Mutations in a helical minibinder against a Halanaerobiaceae nucleoid-associated protein

A phenylalanine on one strand of the target, a nucleoid-associated protein from Halanaerobiaceae, touches both helices of an 81-residue binder. Acidic residues lie near it, and hydrophobic helical surface extends to one side. All structures and binding outcomes here are computed predictions, with no affinity measurements behind them.

Target sequence: MNNMDDIMGQIAVIKQRMNQLQEELKKTKVNGSDDDKIITVIVSGSGQVIDYEFDLKKIEIFDQEKLIKSLIEATNRGLTAARELEAKKKKEIVGTVDIPNIPGLF

Starting binder: MSEEEEVRREKKAKKLIKNLIKYVVKEIKKEIRKKPENGEDIDDEDVDLLLQIIKVLNKKLKRIAKELKKLEKKVKKEKKK

The two are predicted to dock like this:
Amino acid sequence: MNNMDDIMGQIAVIKQRMNQLQEELKKTKVNGSDDDKIITVIVSGSGQVIDYEFDLKKIEIFDQEKLIKSLIEATNRGLTAARELEAKKKKEIVGTVDIPNIPGLF
Amino acid sequence: MSEEEEVRREKKAKKLIKNLIKYVVKEIKKEIRKKPENGEDIDDEDVDLLLQIIKVLNKKLKRIAKELKKLEKKVKKEKKK
């Protein structure tokens, strides 16, 4: 009984912190760039594409096929950075609480 | 002189961003066609992402177009000297 009450209290704290994290992620920005830094995507921590930045000097040098590859590369890296940021912050929340192995908690 | 180079650069950027938008439109069409043979509906997460990319690129294109108009006017005034 006391162990179950402690477990439920820890779950409630985790749920509250997870809700706070989701709001924080919407306000947080991460970037992804291609190898040549021709294109940079700005993505929210929640995985929304917010903006693109183009290095106009470099665009002049490269052809359309390279720019398509740069778009894909930058966008994928930005989306991956957002997913990694979320995963890291979720691990930090779980790691601050000693969680017993509860099915369905994750 | 550097302003004329900037106009040339921004014209090329405008053209290339238009072509990036066309590329993303092609990818949407591929996603739509990819699903019918399975009898499954289109994965709206992939389509939604591509539509968001188009929206953001088009917004950026509009900003570049405004900047280009300002630069072209400035170059015209300098040539009238």

The binder's first helix lies mainly against the target's helices, while its second follows the strand that carries the phenylalanine, Phe54. Each round mutates the baseline, the best design up to that point, and is compared with it.

Round 1 changes glutamate 10 to tyrosine, after which the binder is predicted to bind more tightly. On the first helix, Glu10 only grazes the target's Leu56, whereas Tyr10 rests against it. An aromatic ring probably covers this hydrophobic side chain better than a carboxylate can. Tyr10 enters the baseline.

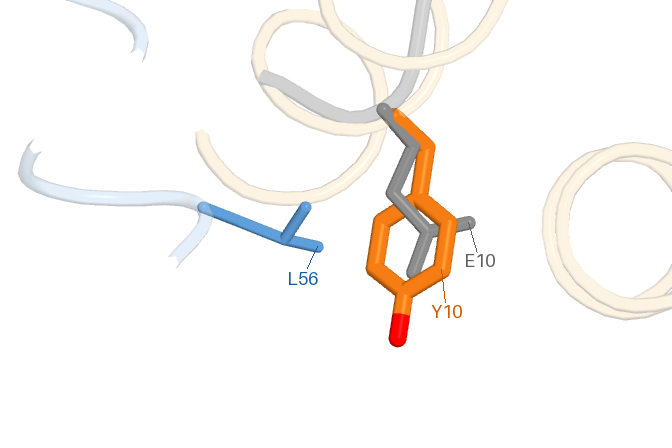
Glutamate 10 to tyrosine beside target Leu56, with the old side chain in gray, the new one in orange and target residues in blue. Throughout, dashed lines are the polar contacts of just the one model drawn; the text follows the consensus of the predictions, so the two can differ.

In round 2, the binder carrying isoleucine 17 to valine and isoleucine 53 to leucine shows a large predicted loss of affinity. In the baseline, Ile17 on the first helix contacts target Phe54, and Ile53 on the second contacts target Tyr52. The variant has no reliable modelled placement. Both conservative mutations reshape an aromatic contact, but their effects cannot be separated, and neither is kept.

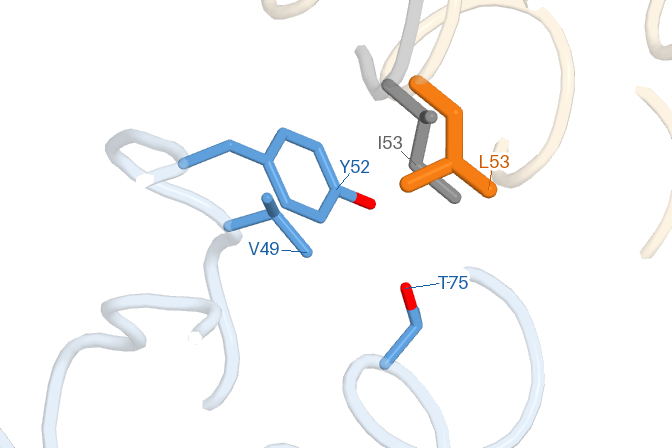
Isoleucine 53 to leucine, with target Val49, Tyr52 and Thr75.

Round 3 combines arginine 9 to lysine with isoleucine 53 to leucine, which together are expected to weaken binding greatly. Arg9, on the first helix, lies against target Lys57 and forms a salt bridge with Glu60. Lysine preserves the charge, yet the complex again cannot be modelled with confidence. Suspicion falls on the recurring Leu53, though it is not isolated. The baseline stands.

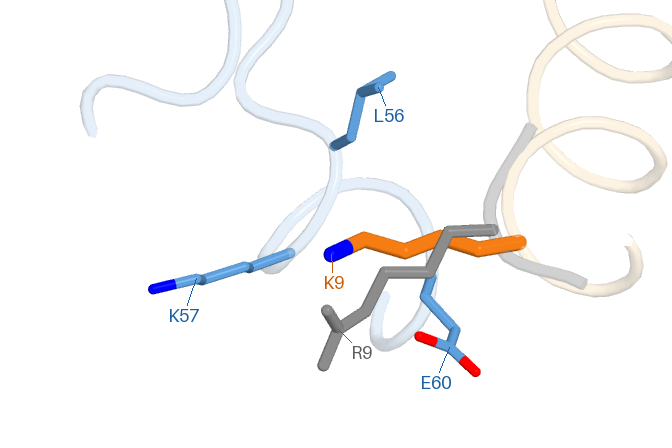
Arginine 9 to lysine, with target Leu56, Lys57 and Glu60.

Round 4 examines leucine 20 to valine, and predicted binding is diminished by it. Leu20 reaches from the first helix into a cluster formed by target Phe54, Leu67, Ile68 and Leu71. Valine touches only the two leucines, suggesting that it is too short to fill the space. A new hydrogen bond from binder Asn19 to target Gln64 does not compensate, and Leu20 stays.

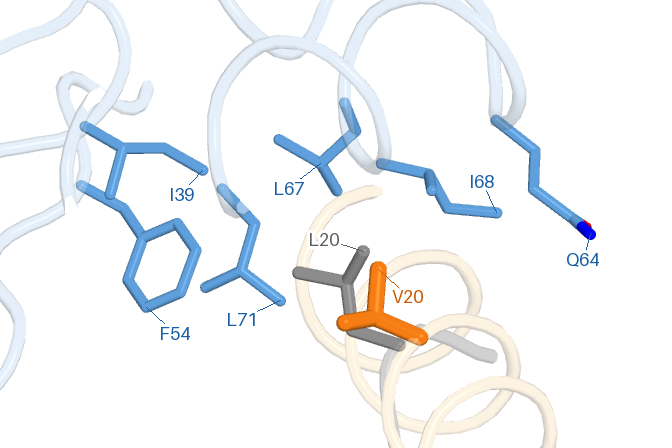
Leucine 20 to valine among target Ile39, Phe54, Gln64, Leu67, Ile68 and Leu71.

The lysine 60 to leucine variant of round 5 is predicted to bind less avidly than the baseline. From the second helix, Lys60 forms salt bridges with target Asp51 and Glu53, hydrogen-bonds to the Tyr52 backbone and leans on Phe54. Leucine preserves only the Phe54 contact. This acidic strand appears to suit a long side chain with a charged tip, and Lys60 is retained.

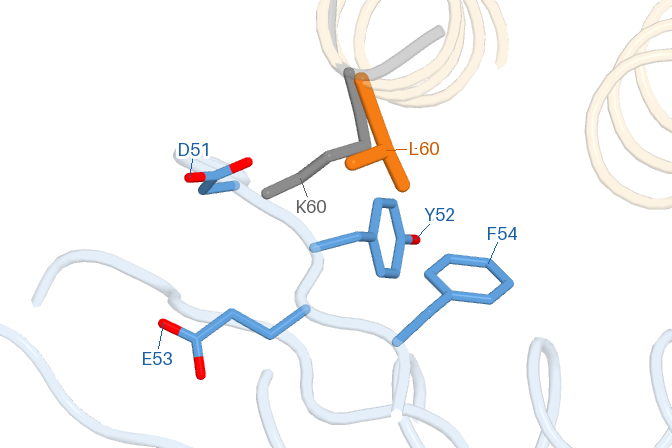
Lysine 60 to leucine along target Asp51, Tyr52, Glu53 and Phe54.

Round 6 pairs tyrosine 23 to alanine with isoleucine 53 to threonine, a combination that is a heavy loser for predicted binding. Tyr23, on the first helix, covers target Ile68 and Ile72. Alanine removes that ring, while threonine puts a smaller, more polar group beside target Tyr52. No dependable complex emerges, plausibly because hydrophobic surface is lost, and the pair is discarded.

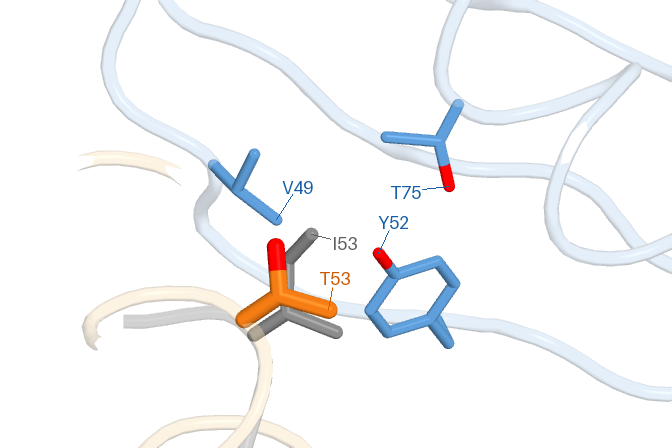
Isoleucine 53 to threonine, with target Val49, Tyr52 and Thr75.

After leucine 20 to lysine and valine 56 to glutamate in round 7, the binder is expected to bind far more loosely. Its position on the target becomes uncertain. Lysine would bring a charge into the hydrophobic cluster around Leu20. On the second helix, Val56 lies along target Val49, Ile50, Asp51 and Tyr52, where glutamate could be repelled by the aspartate. Either might explain the result, and neither is adopted.

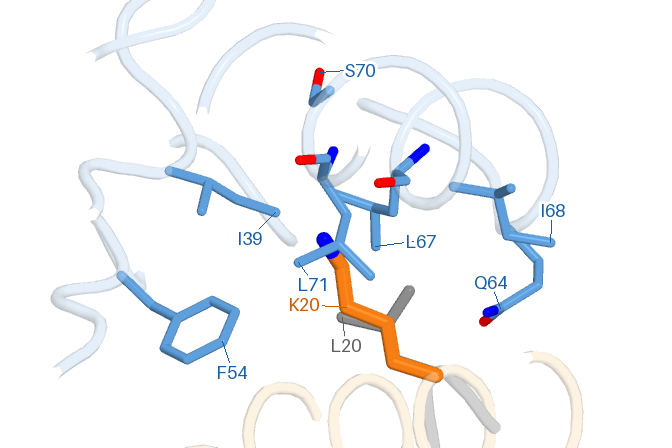
Leucine 20 to lysine, with the variant laid onto the earlier design's pose, among target Ile39, Phe54, Gln64, Leu67, Ile68, Ser70 and Leu71.

In round 8, the binder carrying arginine 9 to leucine shows essentially no change in predicted affinity. Leu9 still touches target Glu60 but gives up the salt bridge and the Lys57 contact. Binder Lys60 also loses its bridge to target Asp51. These ion pairs seem to contribute little on balance, as is common when water competes for the charges. The baseline keeps Arg9.

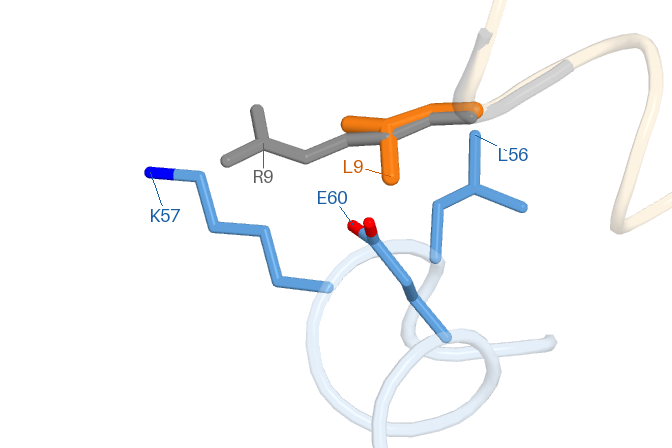
Arginine 9 to leucine, with target Leu56, Lys57 and Glu60.

In round 9, alanine 13 to tryptophan is expected to weaken binding sharply. Ala13, on the first helix, just brushes target Leu56 and Ile59, whereas tryptophan presses on both and on Phe54. Elsewhere, binder Arg9 leaves target Lys57, binder Leu57 leaves Phe54, and binder Lys60 loses its salt bridge to Glu53. The bulky ring probably wedges the surfaces apart, and Ala13 remains.

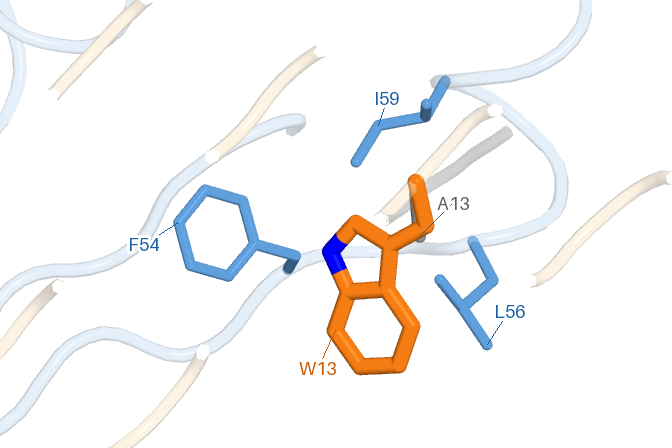
Alanine 13 to tryptophan, with target Phe54, Leu56 and Ile59.

Round 10 examines tyrosine 23 to arginine together with leucine 57 to threonine, and predicted binding is greatly diminished. Arginine replaces the ring over target Ile68 and Ile72 with a charged chain. Threonine shortens the second-helix residue that contacts target Tyr52 and Phe54. The model finds no convincing arrangement, perhaps because both hydrophobic patches now face polar groups. Both mutations are dropped.

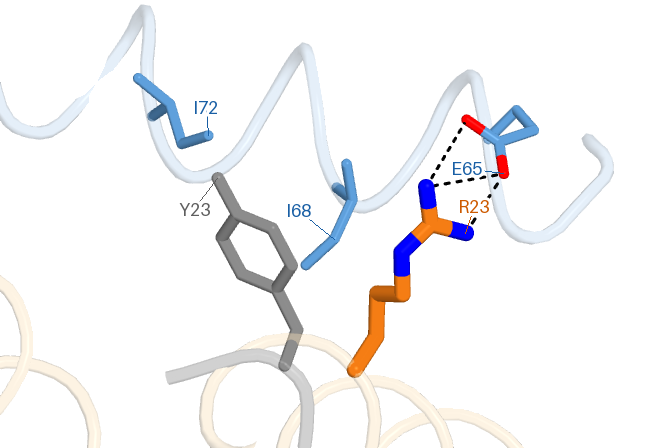
Tyrosine 23 to arginine, with target Glu65, Ile68 and Ile72.

The round 11 variant, with isoleucine 53 to proline and leucine 57 to methionine, is predicted to bind far less avidly than the baseline. The original residues sit one turn apart against target Tyr52, and the variant cannot be placed reliably. Proline lacks the backbone amide hydrogen that a helix needs and is the likelier cause, although methionine is not tested alone. The baseline is unchanged.

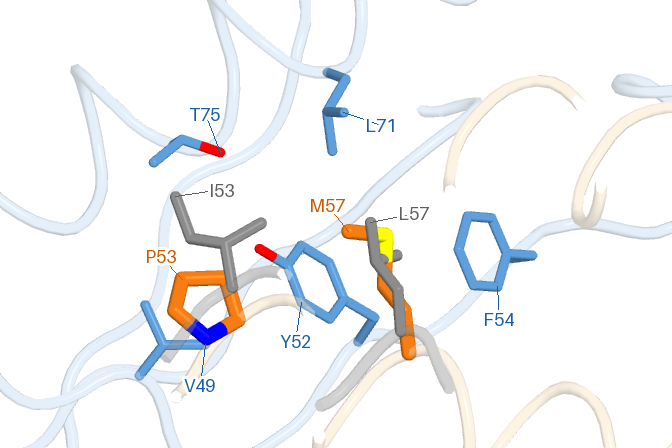
Leucine 57 to methionine and isoleucine 53 to proline, with target Val49, Tyr52, Phe54, Leu71 and Thr75.

Round 12 joins leucine 57 to phenylalanine with lysine 60 to tyrosine, and the pair counts as a major setback for predicted binding. Phe57 keeps target Tyr52 and Phe54 and adds Leu71. Tyr60 keeps Phe54 but forfeits both salt bridges and the backbone hydrogen bond. That loss echoes round 5, though crowding by two new rings may also contribute. Neither is carried forward.

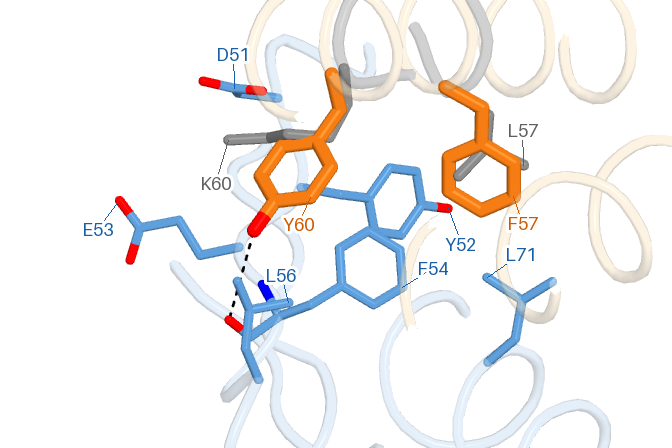
Lysine 60 to tyrosine and leucine 57 to phenylalanine, with target Asp51, Tyr52, Glu53, Phe54, Leu56 and Leu71.

After leucine 16 to alanine in round 13, the binder is predicted to bind more tightly. On the first helix, Leu16 contacts target Ile59, Gln64 and Leu67. Ala16 gives up this packing and makes a backbone hydrogen bond to Gln64, while binder Lys12 loses its hydrogen bond to the target's Glu60 backbone. The contacts alone do not explain the gain, but a smaller side chain may let the helix settle more comfortably. Ala16 joins the baseline.

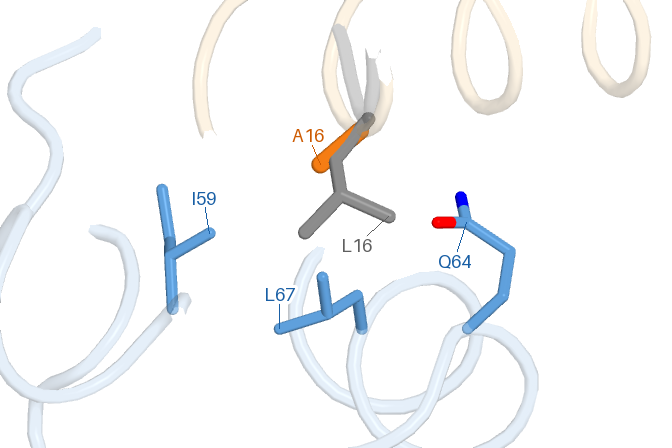
Leucine 16 to alanine, with target Ile59, Gln64 and Leu67.

In round 14, the binder carrying arginine 9 to leucine and valine 56 to alanine shows a predicted gain in affinity. Leu9 touches target Lys57 and Glu60 but loses Leu56 and the salt bridge. Ala56 keeps target Asp51 and Tyr52 while releasing Val49 and Ile50. Binder Ile53 now reaches target Thr75, binder Gln52 stops packing against Val49, and binder Lys60 loses its Asp51 bridge and backbone hydrogen bond. The second helix may have shifted into a better fit. Leu9 was neutral in round 8, which hints at Ala56, but that baseline differed and the credit remains shared. Both mutations are carried forward.

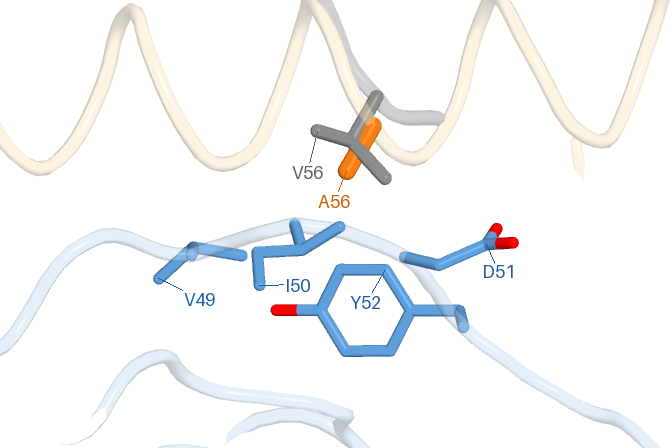
Valine 56 to alanine along target Val49, Ile50, Asp51 and Tyr52.

In round 15, alanine 13 to glutamate with isoleucine 53 to leucine is expected to weaken binding severely. Glutamate puts a charge beside target Leu56 and Ile59, and leucine alters the branching of the residue against Tyr52 and Thr75. As with both earlier Leu53 variants, no trustworthy complex results, although each has a second mutation that could be responsible. The baseline holds.

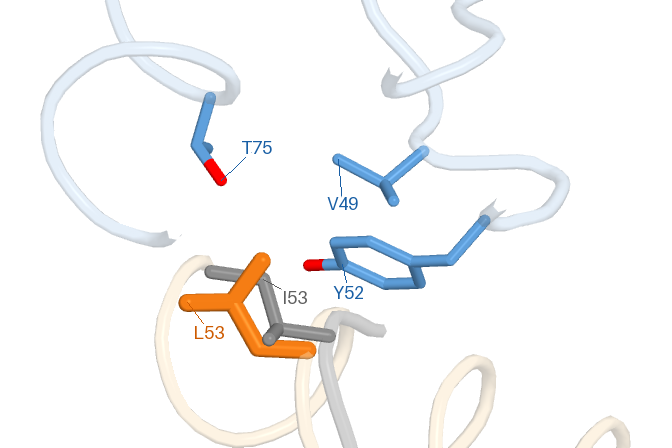
Isoleucine 53 to leucine, with target Val49, Tyr52 and Thr75.

Round 16 examines asparagine 19 to phenylalanine with isoleucine 53 to threonine, and predicted binding is essentially unaffected. On the first helix, Phe19 keeps target Gln64 and adds Ile68. Thr53 keeps target Tyr52 but loses Thr75, and binder Tyr23 loses target Ile72. Gains and losses may cancel. Threonine is tolerated in this setting, which points tentatively to Ala23 as the trouble in round 6. The pair is not adopted.

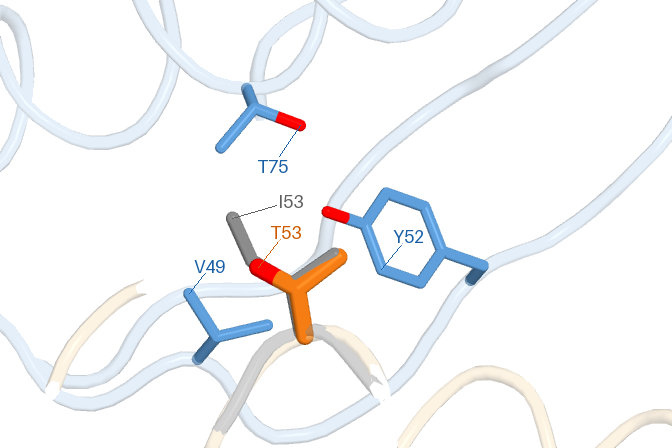
Isoleucine 53 to threonine, with target Val49, Tyr52 and Thr75.

The best design overall is that of round 14, which differs from the start by Leu9, Tyr10, Ala16 and Ala56. It is predicted to bind far better than the starting binder, and its interface is modelled with confidence. Binder Arg8 and Arg63 now form salt bridges with target Glu60 and Asp51, respectively, and Lys60 retains its bridge to Glu53.

Final binder: MSEEEEVRLYKKAKKAIKNLIKYVVKEIKKEIRKKPENGEDIDDEDVDLLLQIIKALNKKLKRIAKELKKLEKKVKKEKKK

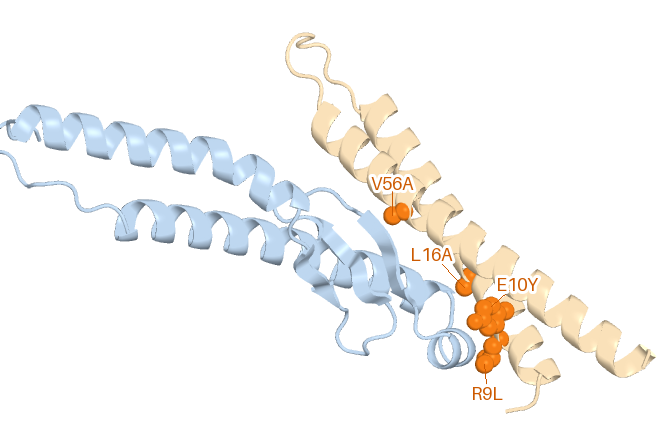
The whole final complex, with the target in pale blue, the binder in pale orange and the side chains that differ from the start as orange spheres.

The predictions favor a binder that covers the target's Tyr52, Phe54 and neighboring helical surface with well-fitted hydrophobic side chains. Binder position 20 prefers leucine to the shorter valine, and position 10 prefers tyrosine to glutamate against target Leu56. Ile17, Tyr23, Ile53 and Leu57 complete this surface, though the evidence for them comes only from paired mutations. Isoleucine and threonine, both branched close to the backbone, appear safer than leucine at 53. Position 60 favors lysine facing the acidic strand, whereas position 9 can do without its charge.

The predictions also favor restraint in size, with alanine at binder positions 13 and 16 and, alongside Leu9, at 56. They argue against a bulky ring at 13 and, less directly, against charges facing hydrophobic patches, an acid facing target Asp51 and proline within the second helix. Side chains that suit the available space appear to matter more on this target than those that simply add contacts.